Researcher: The site on this acylphosphatase from Chloroflexota mixes exposed strand backbone, hydrophobic side chains and charges. How does a nanobody complement all of that at once? Here are the sequences, numbered sequentially along each chain rather than by an antibody scheme.

Target: MKQVRVKVLLEGRVQGVSMRYYTQRQASEVGVGGFVRNLSDGRVEAVFEGPQDKVDAMLEWCKTGAPSARIDSIALRYEEPEGRFTGFNVRY

Starting nanobody: QVQLQESGGGLVQAGGSLRLSCAASGRTYSIAAMGWFRQAPGKEREFVAAIILLLGTTKYVDSVKGRFTISRDNSKNTVYLEMNSLKPEDTAVYYCGARPTSEGPMTGASDYDYWGQGTQVTVSS

Backbone model:
Amino acid sequence: MKQVRVKVLLEGRVQGVSMRYYTQRQASEVGVGGFVRNLSDGRVEAVFEGPQDKVDAMLEWCKTGAPSARIDSIALRYEEPEGRFTGFNVRY
Amino acid sequence: QVQLQESGGGLVQAGGSLRLSCAASGRTYSIAAMGWFRQAPGKEREFVAAIILLLGTTKYVDSVKGRFTISRDNSKNTVYLEMNSLKPEDTAVYYCGARPTSEGPMTGASDYDYWGQGTQVTVSS
Repeated sequence: MKQVRVKVLLEGRVQGVSMRYYTQRQASEVGVGGFVRNLSDGRVEAVFEGPQDKVDAMLEWCKTGAPSARIDSIALRYEEPEGRFTGFNVRY
Repeated sequence: QVQLQESGGGLVQAGGSLRLSCAASGRTYSIAAMGWFRQAPGKEREFVAAIILLLGTTKYVDSVKGRFTISRDNSKNTVYLEMNSLKPEDTAVYYCGARPTSEGPMTGASDYDYWGQGTQVTVSS
């Protein structure tokens, strides 16, 4: 399976709902590298890097997100994989 | 690289229907959105419809709303354009385009990175 990297921007009720915790937990269970962080404008940014089928699973999960989240918009951009992640981390 | 191949064009009488297909191959895992454009002789390539593959969100030029439907089958890396109630002014070469982002404008030809070779649609009166 090809390695892919995608940057995702989530809008809606996505901060203050444990979105970063649940994204890290889901990414670790699925087995993708990358990070998630809150942006100062209220969005959540995530980068997922890994096998295509696993990244696709993360993108599907993002439609729902954390249990208390409301996902109003998902924007994404595929990028060249860098191969530098050793796990999935929350960034502050 | 992404390769795109259109099919399904042909000659049809006004009022008829055609279904175009665009099959993507190569680095298809990096495609976020796909679109259909058309070009009549002596005119510029014009936006027809676009779809965001993850969400299925669609956009159409006003002249085709209610007559054309864009759809996708992600398992086949294929998008479709179902064209109903065809008119002579729909006559054109139809091109499929692909892009790696769902952000920004999607109605300009310059917004797409990859193109197929096109399929001719001819609507006779």

Modeller: Every structure and binding outcome here is computed, not measured. At the start, the binder's CDR3 hydrogen-bonds to the backbone of target L76 and Y78. CDR2 rests against target L59, K63, I74 and L76, while CDR1 reaches K2, V4, Q52, L76, Y78 and E80.

Researcher: What do you expect T to Q at position 101, in CDR3, to do to binding, if anything?

Modeller: Probably nothing; the prediction is about level. Binder T101 hydrogen-bonds to the backbone of target L76 and leans on R77. Glutamine keeps the R77 contact and loses the bond, apparently at little net cost. The starting design remains the running best.

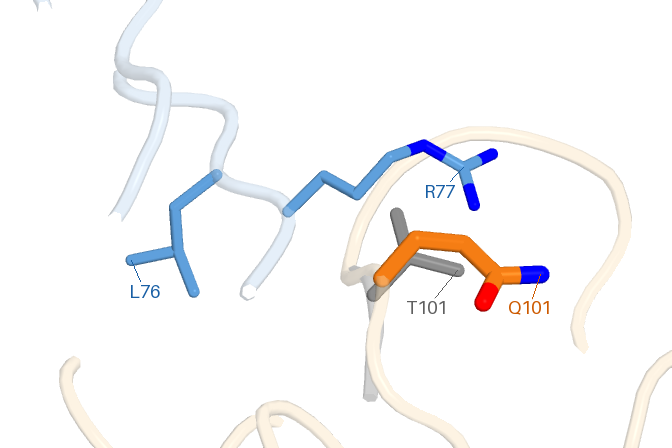
T to Q at position 101 near target L76 and R77, with the old side chain gray, the new one orange and target residues blue. These views use one predicted model apiece and draw its polar contacts as dashes; the discussion ignores those that don't recur across predictions.

Researcher: True or false: with S to I at position 30, in CDR1, predicted binding is weaker than for the running best.

Modeller: False; it is predicted to be tighter. Both residues touch target Y78, but isoleucine plausibly offers that aromatic ring more hydrophobic surface than serine does. I30 is carried forward.

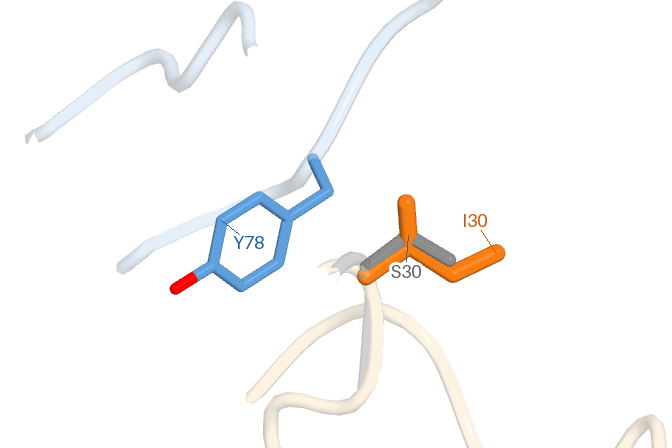
S to I at position 30 beside target Y78.

Researcher: Is a design with Y to Q at position 29, I to W at 30 and T to Q at 101 an improvement?

Modeller: No, it's a large predicted step backward. Binder Q29 keeps target V4 and Q52 but loses K2, W30 leaves Y78 for E79, E80 and P81, and Q101 again lacks the L76 bond. Q101 was tolerated alone, so I suspect the CDR1 pair, without being able to separate them.

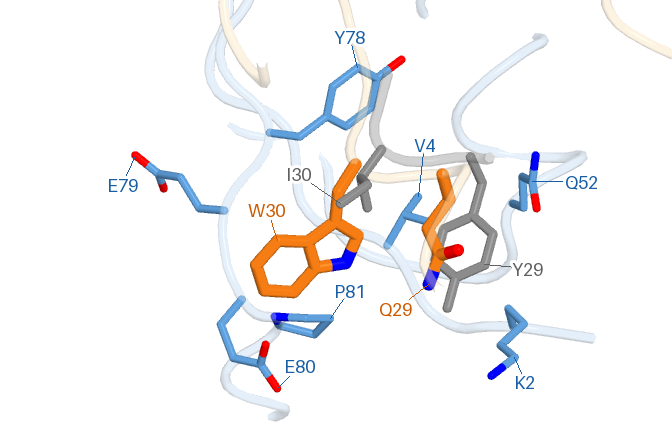
Y to Q at position 29 and I to W at 30, with target K2, V4, Q52, Y78 and E79 to P81.

Researcher: Would P to W at position 100 with E to W at 103 tighten or loosen the modelled grip?

Modeller: Loosen it. Binder W100 keeps the backbone bond to target Y78 and adds contact with R77. W103 spreads over K7, L9, A75, L76 and R77 and bonds to the A75 backbone, but gives up glutamate's salt bridge to R77. Broader contact may not repay that lost charge pair, though either tryptophan could be responsible.

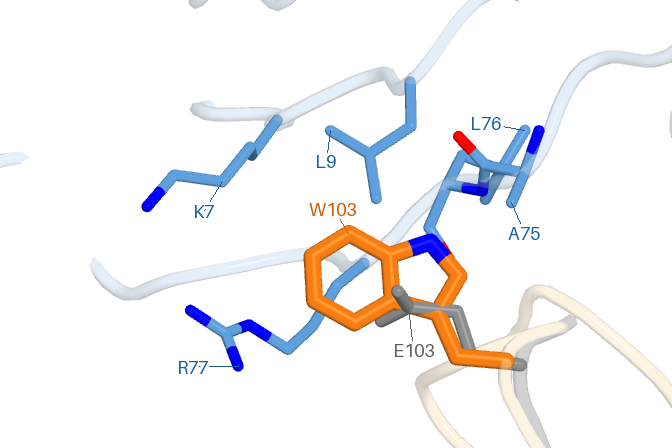
E to W at position 103 among target K7, L9, A75, L76 and R77.

Researcher: Could A to V at position 32, L to A at 54 and L to I at 55 together weaken the interaction?

Modeller: Yes, the predicted weakening is large, and no reliable bound arrangement emerges. In the running best, binder A32 sits against target L76 and Y78, while CDR2's L54 and L55 between them cover L59, K63, I74 and L76. Valine might crowd its spot and alanine might strip away hydrophobic cover, but neither idea is tested separately here.

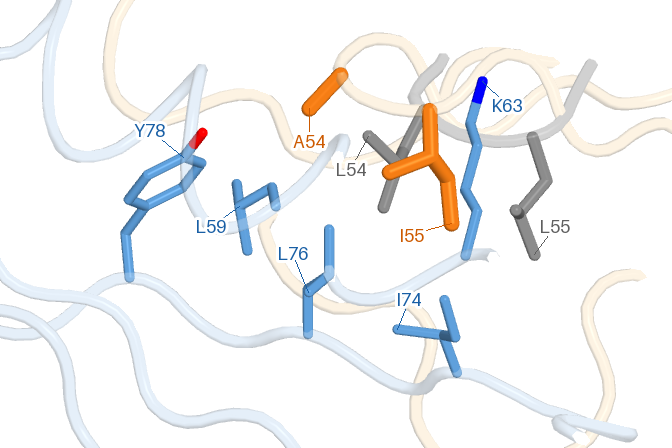
L to A at position 54 and L to I at 55, with target L59, K63, I74, L76 and Y78.

Researcher: What would you expect from T to V at position 101?

Modeller: Probably weaker binding. Valine has threonine's shape and still touches target R77, but has no hydroxyl for the L76 backbone. Glutamine loses that bond without a penalty, so the bond cannot be the whole explanation; perhaps the position prefers a neutral polar group.

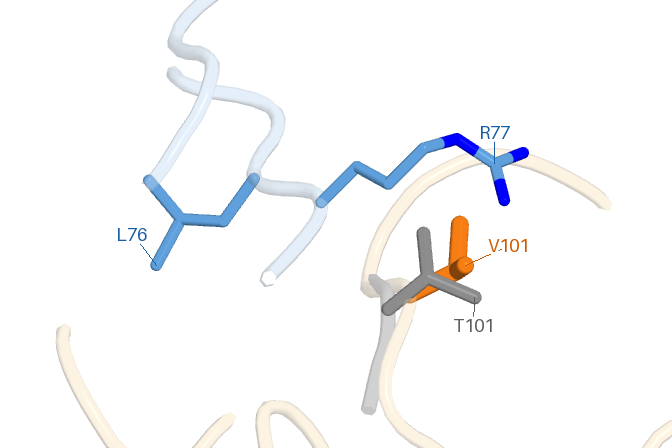
T to V at position 101 beside target L76 and R77.

Researcher: True or false: T to D at position 101 gives weaker predicted binding than the running best.

Modeller: True, and by a wide margin. Aspartate gains a salt bridge to target R77 and loses the L76 bond. A carboxylate may be costly to bury beside backbone carbonyls, and binder E103 already pairs with that arginine.

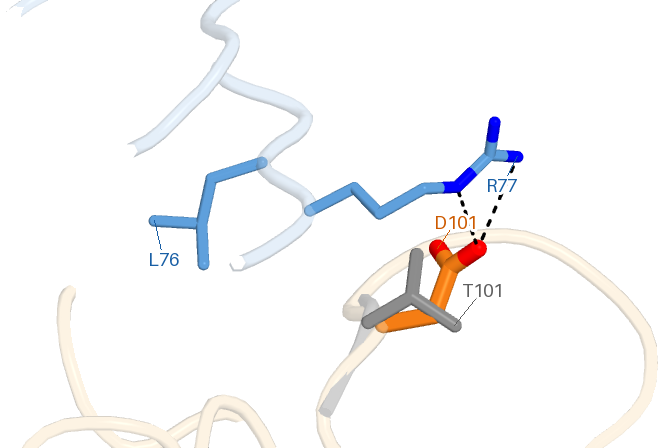
T to D at position 101 beside target L76 and R77.

Researcher: Does Y to R at position 29 with T to V at 101 improve on the running best?

Modeller: No, the prediction takes a big step backward, with no dependable placement on the target. Binder Y29 had been touching target K2, V4 and Q52. V101 alone costs less, so arginine seems to add harm, possibly by bringing positive charge near K2.

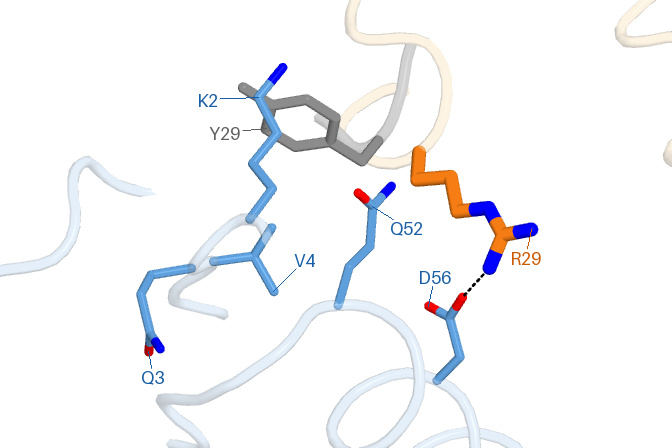
Y to R at position 29, with target K2, Q3, V4, Q52 and D56.

Researcher: Would I to F at position 31 with P to R at 100 tighten or loosen the grip?

Modeller: Tighten it, according to the prediction. Binder residue 31 only grazes target Y78 before and after, residue 100 keeps its backbone bond to Y78, and E103 loses contact with A75. Those contacts don't explain the gain or say which substitution supplies it. Both are carried forward.

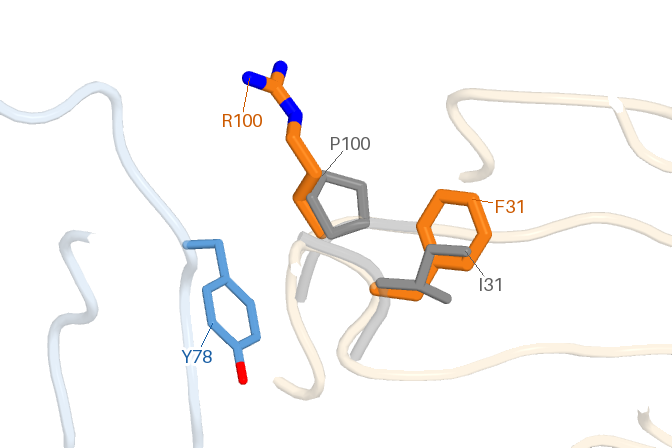
P to R at position 100 and I to F at 31, near target Y78.

Researcher: Could M to S at position 34 with L to F at 55 weaken the interaction?

Modeller: Yes, it likely does. Binder F55 meets target K63 and I74 just as leucine did, and CDR1 residue 34 has no lasting target contact in either form. The contacts leave the loss unexplained. Position 34 usually faces a nanobody's core, so serine might undermine the loop's support.

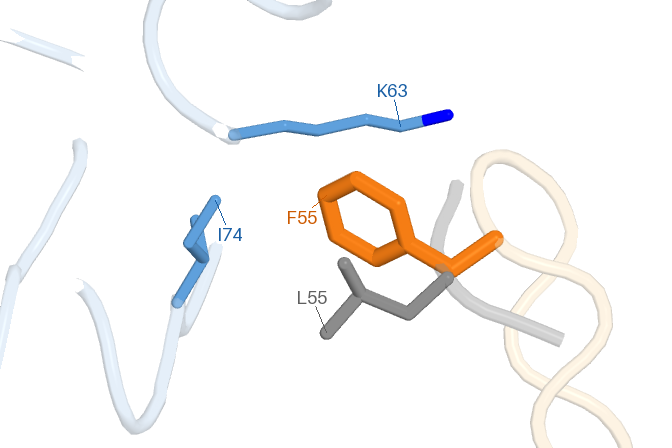
L to F at position 55 beside target K63 and I74.

Researcher: What do you expect L to F at position 54 with S to T at 102 to do to binding?

Modeller: Probably nothing. Binder F54 keeps target L59, K63 and L76 and gains E60, but loses I74 and the bond to K63. T102 preserves serine's bonds to the L76 backbone, and R100 gains a salt bridge to target E80. Gains and losses may cancel, and the running best stands.

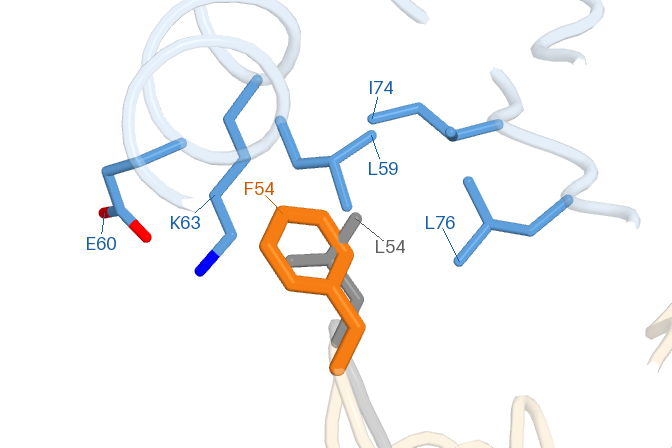
L to F at position 54 among target L59, E60, K63, I74 and L76.

Researcher: True or false: A to L at position 32 gives weaker predicted binding than the running best.

Modeller: True, far weaker, and the binder no longer settles into a credible position. Alanine's methyl group lies against target Y78, probably with no room for more. That would also fit the earlier design containing V32.

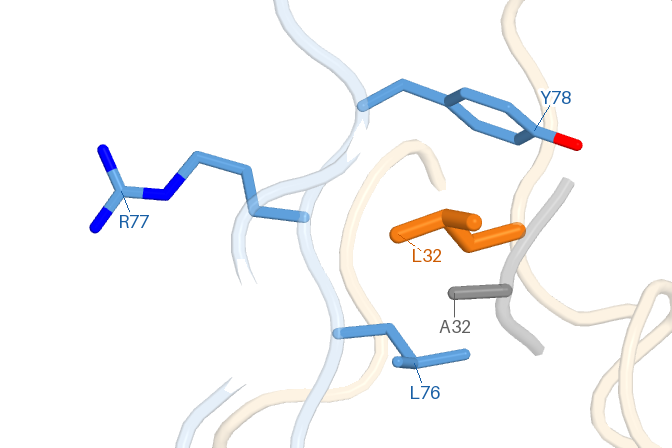
A to L at position 32, with target L76, R77 and Y78.

Researcher: Is S to T at position 102 an improvement on its own?

Modeller: No, it's predicted to be on par. Either residue bonds to the backbone of target L76 through both its main chain and its hydroxyl, so the added methyl seems immaterial. The running best keeps serine.

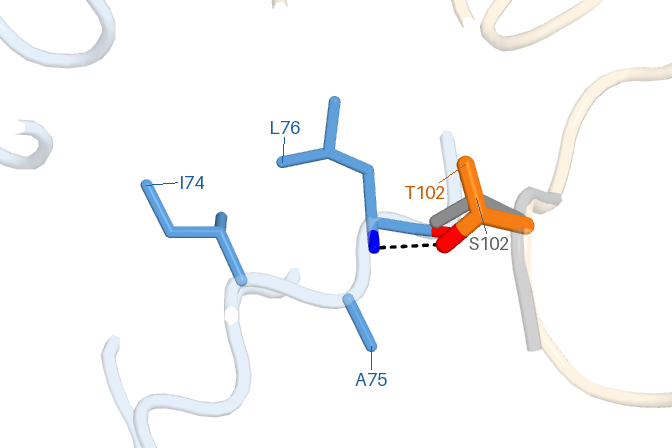
S to T at position 102 alongside target I74, A75 and L76.

Researcher: Would L to F at both positions 54 and 55, with S to T at 102, tighten or loosen the modelled grip?

Modeller: Tighten it. Binder F54 shifts onto the target helix at D56, L59 and E60, leaving K63, I74 and L76 to F55. T102 keeps its bonds and E103 gains target L9, while Y29 loses Q52 and I30 loses Y78. The same design without F55 was level, so F55 makes the difference in this setting, perhaps by covering what F54 vacates. All three substitutions enter the running best.

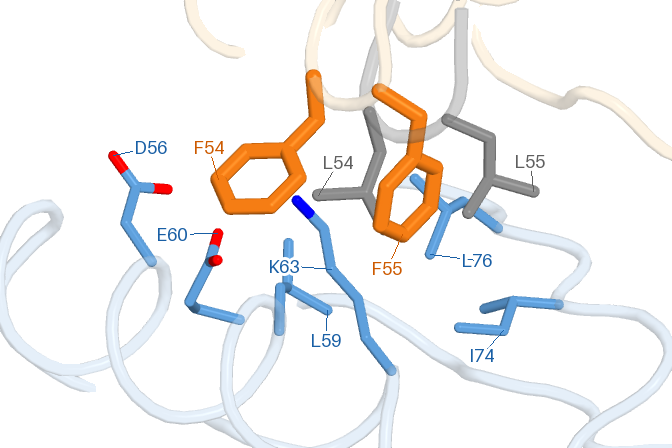
L to F at positions 54 and 55, with target D56, L59, E60, K63, I74 and L76.

Researcher: Could Y to F at position 29 weaken the interaction?

Modeller: Unlikely; predicted binding stays similar. Phenylalanine touches target K2 and V4 as tyrosine does, suggesting the hydroxyl contributes little. The running best is unchanged.

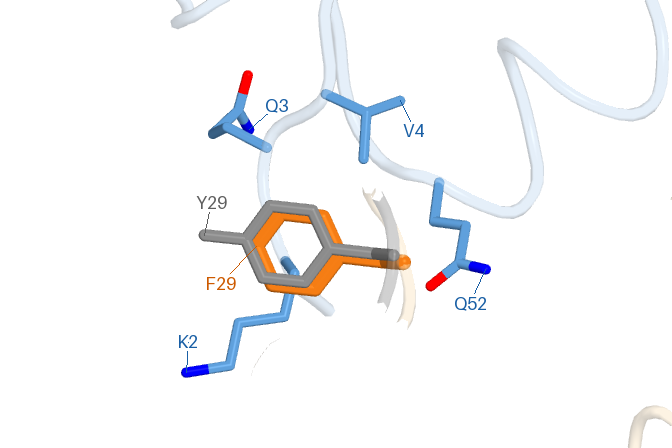
Y to F at position 29, with target K2, Q3, V4 and Q52.

Researcher: And what would you expect from Y to P at position 29?

Modeller: Probably stronger binding. Proline itself makes no persistent target contact, and binder R27 loses its salt bridge to target E80. However, binder I30 takes over K2 and V4 and regains Y78. I infer that proline reshapes CDR1 so the isoleucine seats better. P29 is carried forward.

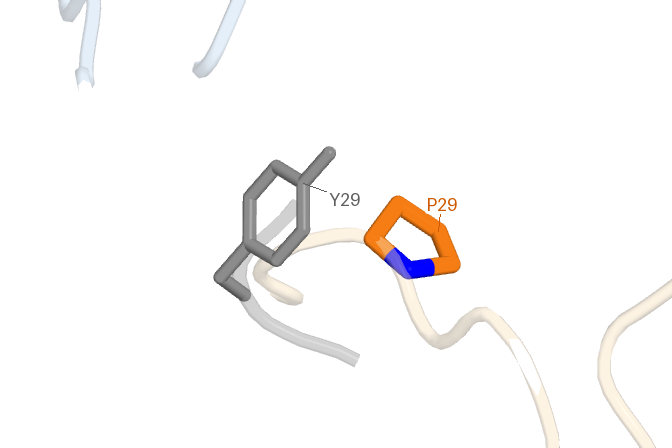
Y to P at position 29, with the old binder laid onto the new pose and no target residue close enough to draw.

Researcher: True or false: T to E at position 28, F to H at 54 and E to D at 103 together give weaker predicted binding.

Modeller: True, the modelled hold is looser. Binder residue 28 only brushes target K2 either way. H54 keeps D56 and L59 and hydrogen-bonds to E60, D103 keeps the R77 salt bridge but loses L9, and R100 loses its side-on contact with Y78. Reduced hydrophobic contact is a plausible cause, but no single substitution can be blamed.

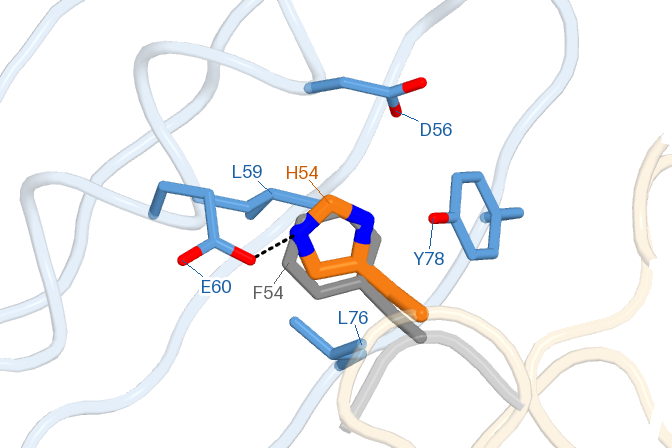
F to H at position 54, with target D56, L59, E60, L76 and Y78.

Researcher: Which design comes out best overall?

Modeller: The one that introduced P29, which also carries I30, F31, F54, F55, R100 and T102. It is predicted to bind far better than the start, with a confidently modelled interface.

Final nanobody: QVQLQESGGGLVQAGGSLRLSCAASGRTPIFAAMGWFRQAPGKEREFVAAIILFFGTTKYVDSVKGRFTISRDNSKNTVYLEMNSLKPEDTAVYYCGARRTTEGPMTGASDYDYWGQGTQVTVSS

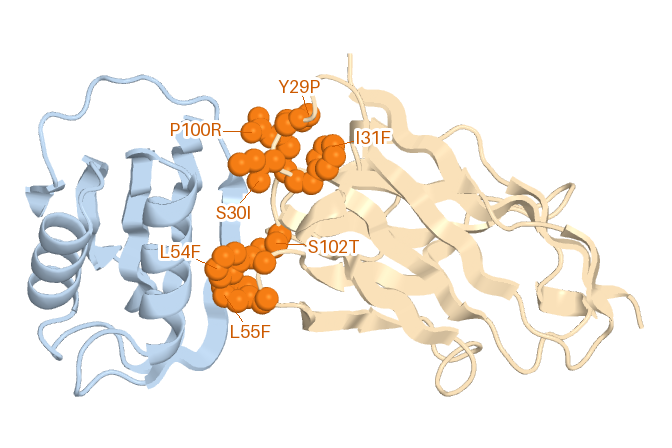
The whole final complex, with the target pale blue, the binder pale orange and side chains that differ from the start as orange spheres.

Researcher: So what does this target want from a binder?

Modeller: The predictions favor a CDR3 that pairs with the target strand, bonding through binder positions 100 to 102 to the backbone of L76 and Y78. They favor a neutral polar side chain at 101 and accept serine or threonine at 102. On either side, binder R100 pairs with target E80, and E103 pairs with R77 while reaching L9, though neither is tested alone.

Around that strand they favor fitted hydrophobic groups: isoleucine at 30 against target K2, V4, Q52 and Y78, a small alanine at 32, and phenylalanines together at 54 and 55 across the helix, I74 and L76. Proline at 29 appears to help indirectly.

They disfavor leucine at 32 and valine or aspartate at 101. Combinations with tryptophan at 30, 100 or 103, glutamine or arginine at 29, alanine or histidine at 54, or serine at 34 also fare worse, with individual blame less certain. An added salt bridge or a wider footprint does not by itself raise predicted affinity here.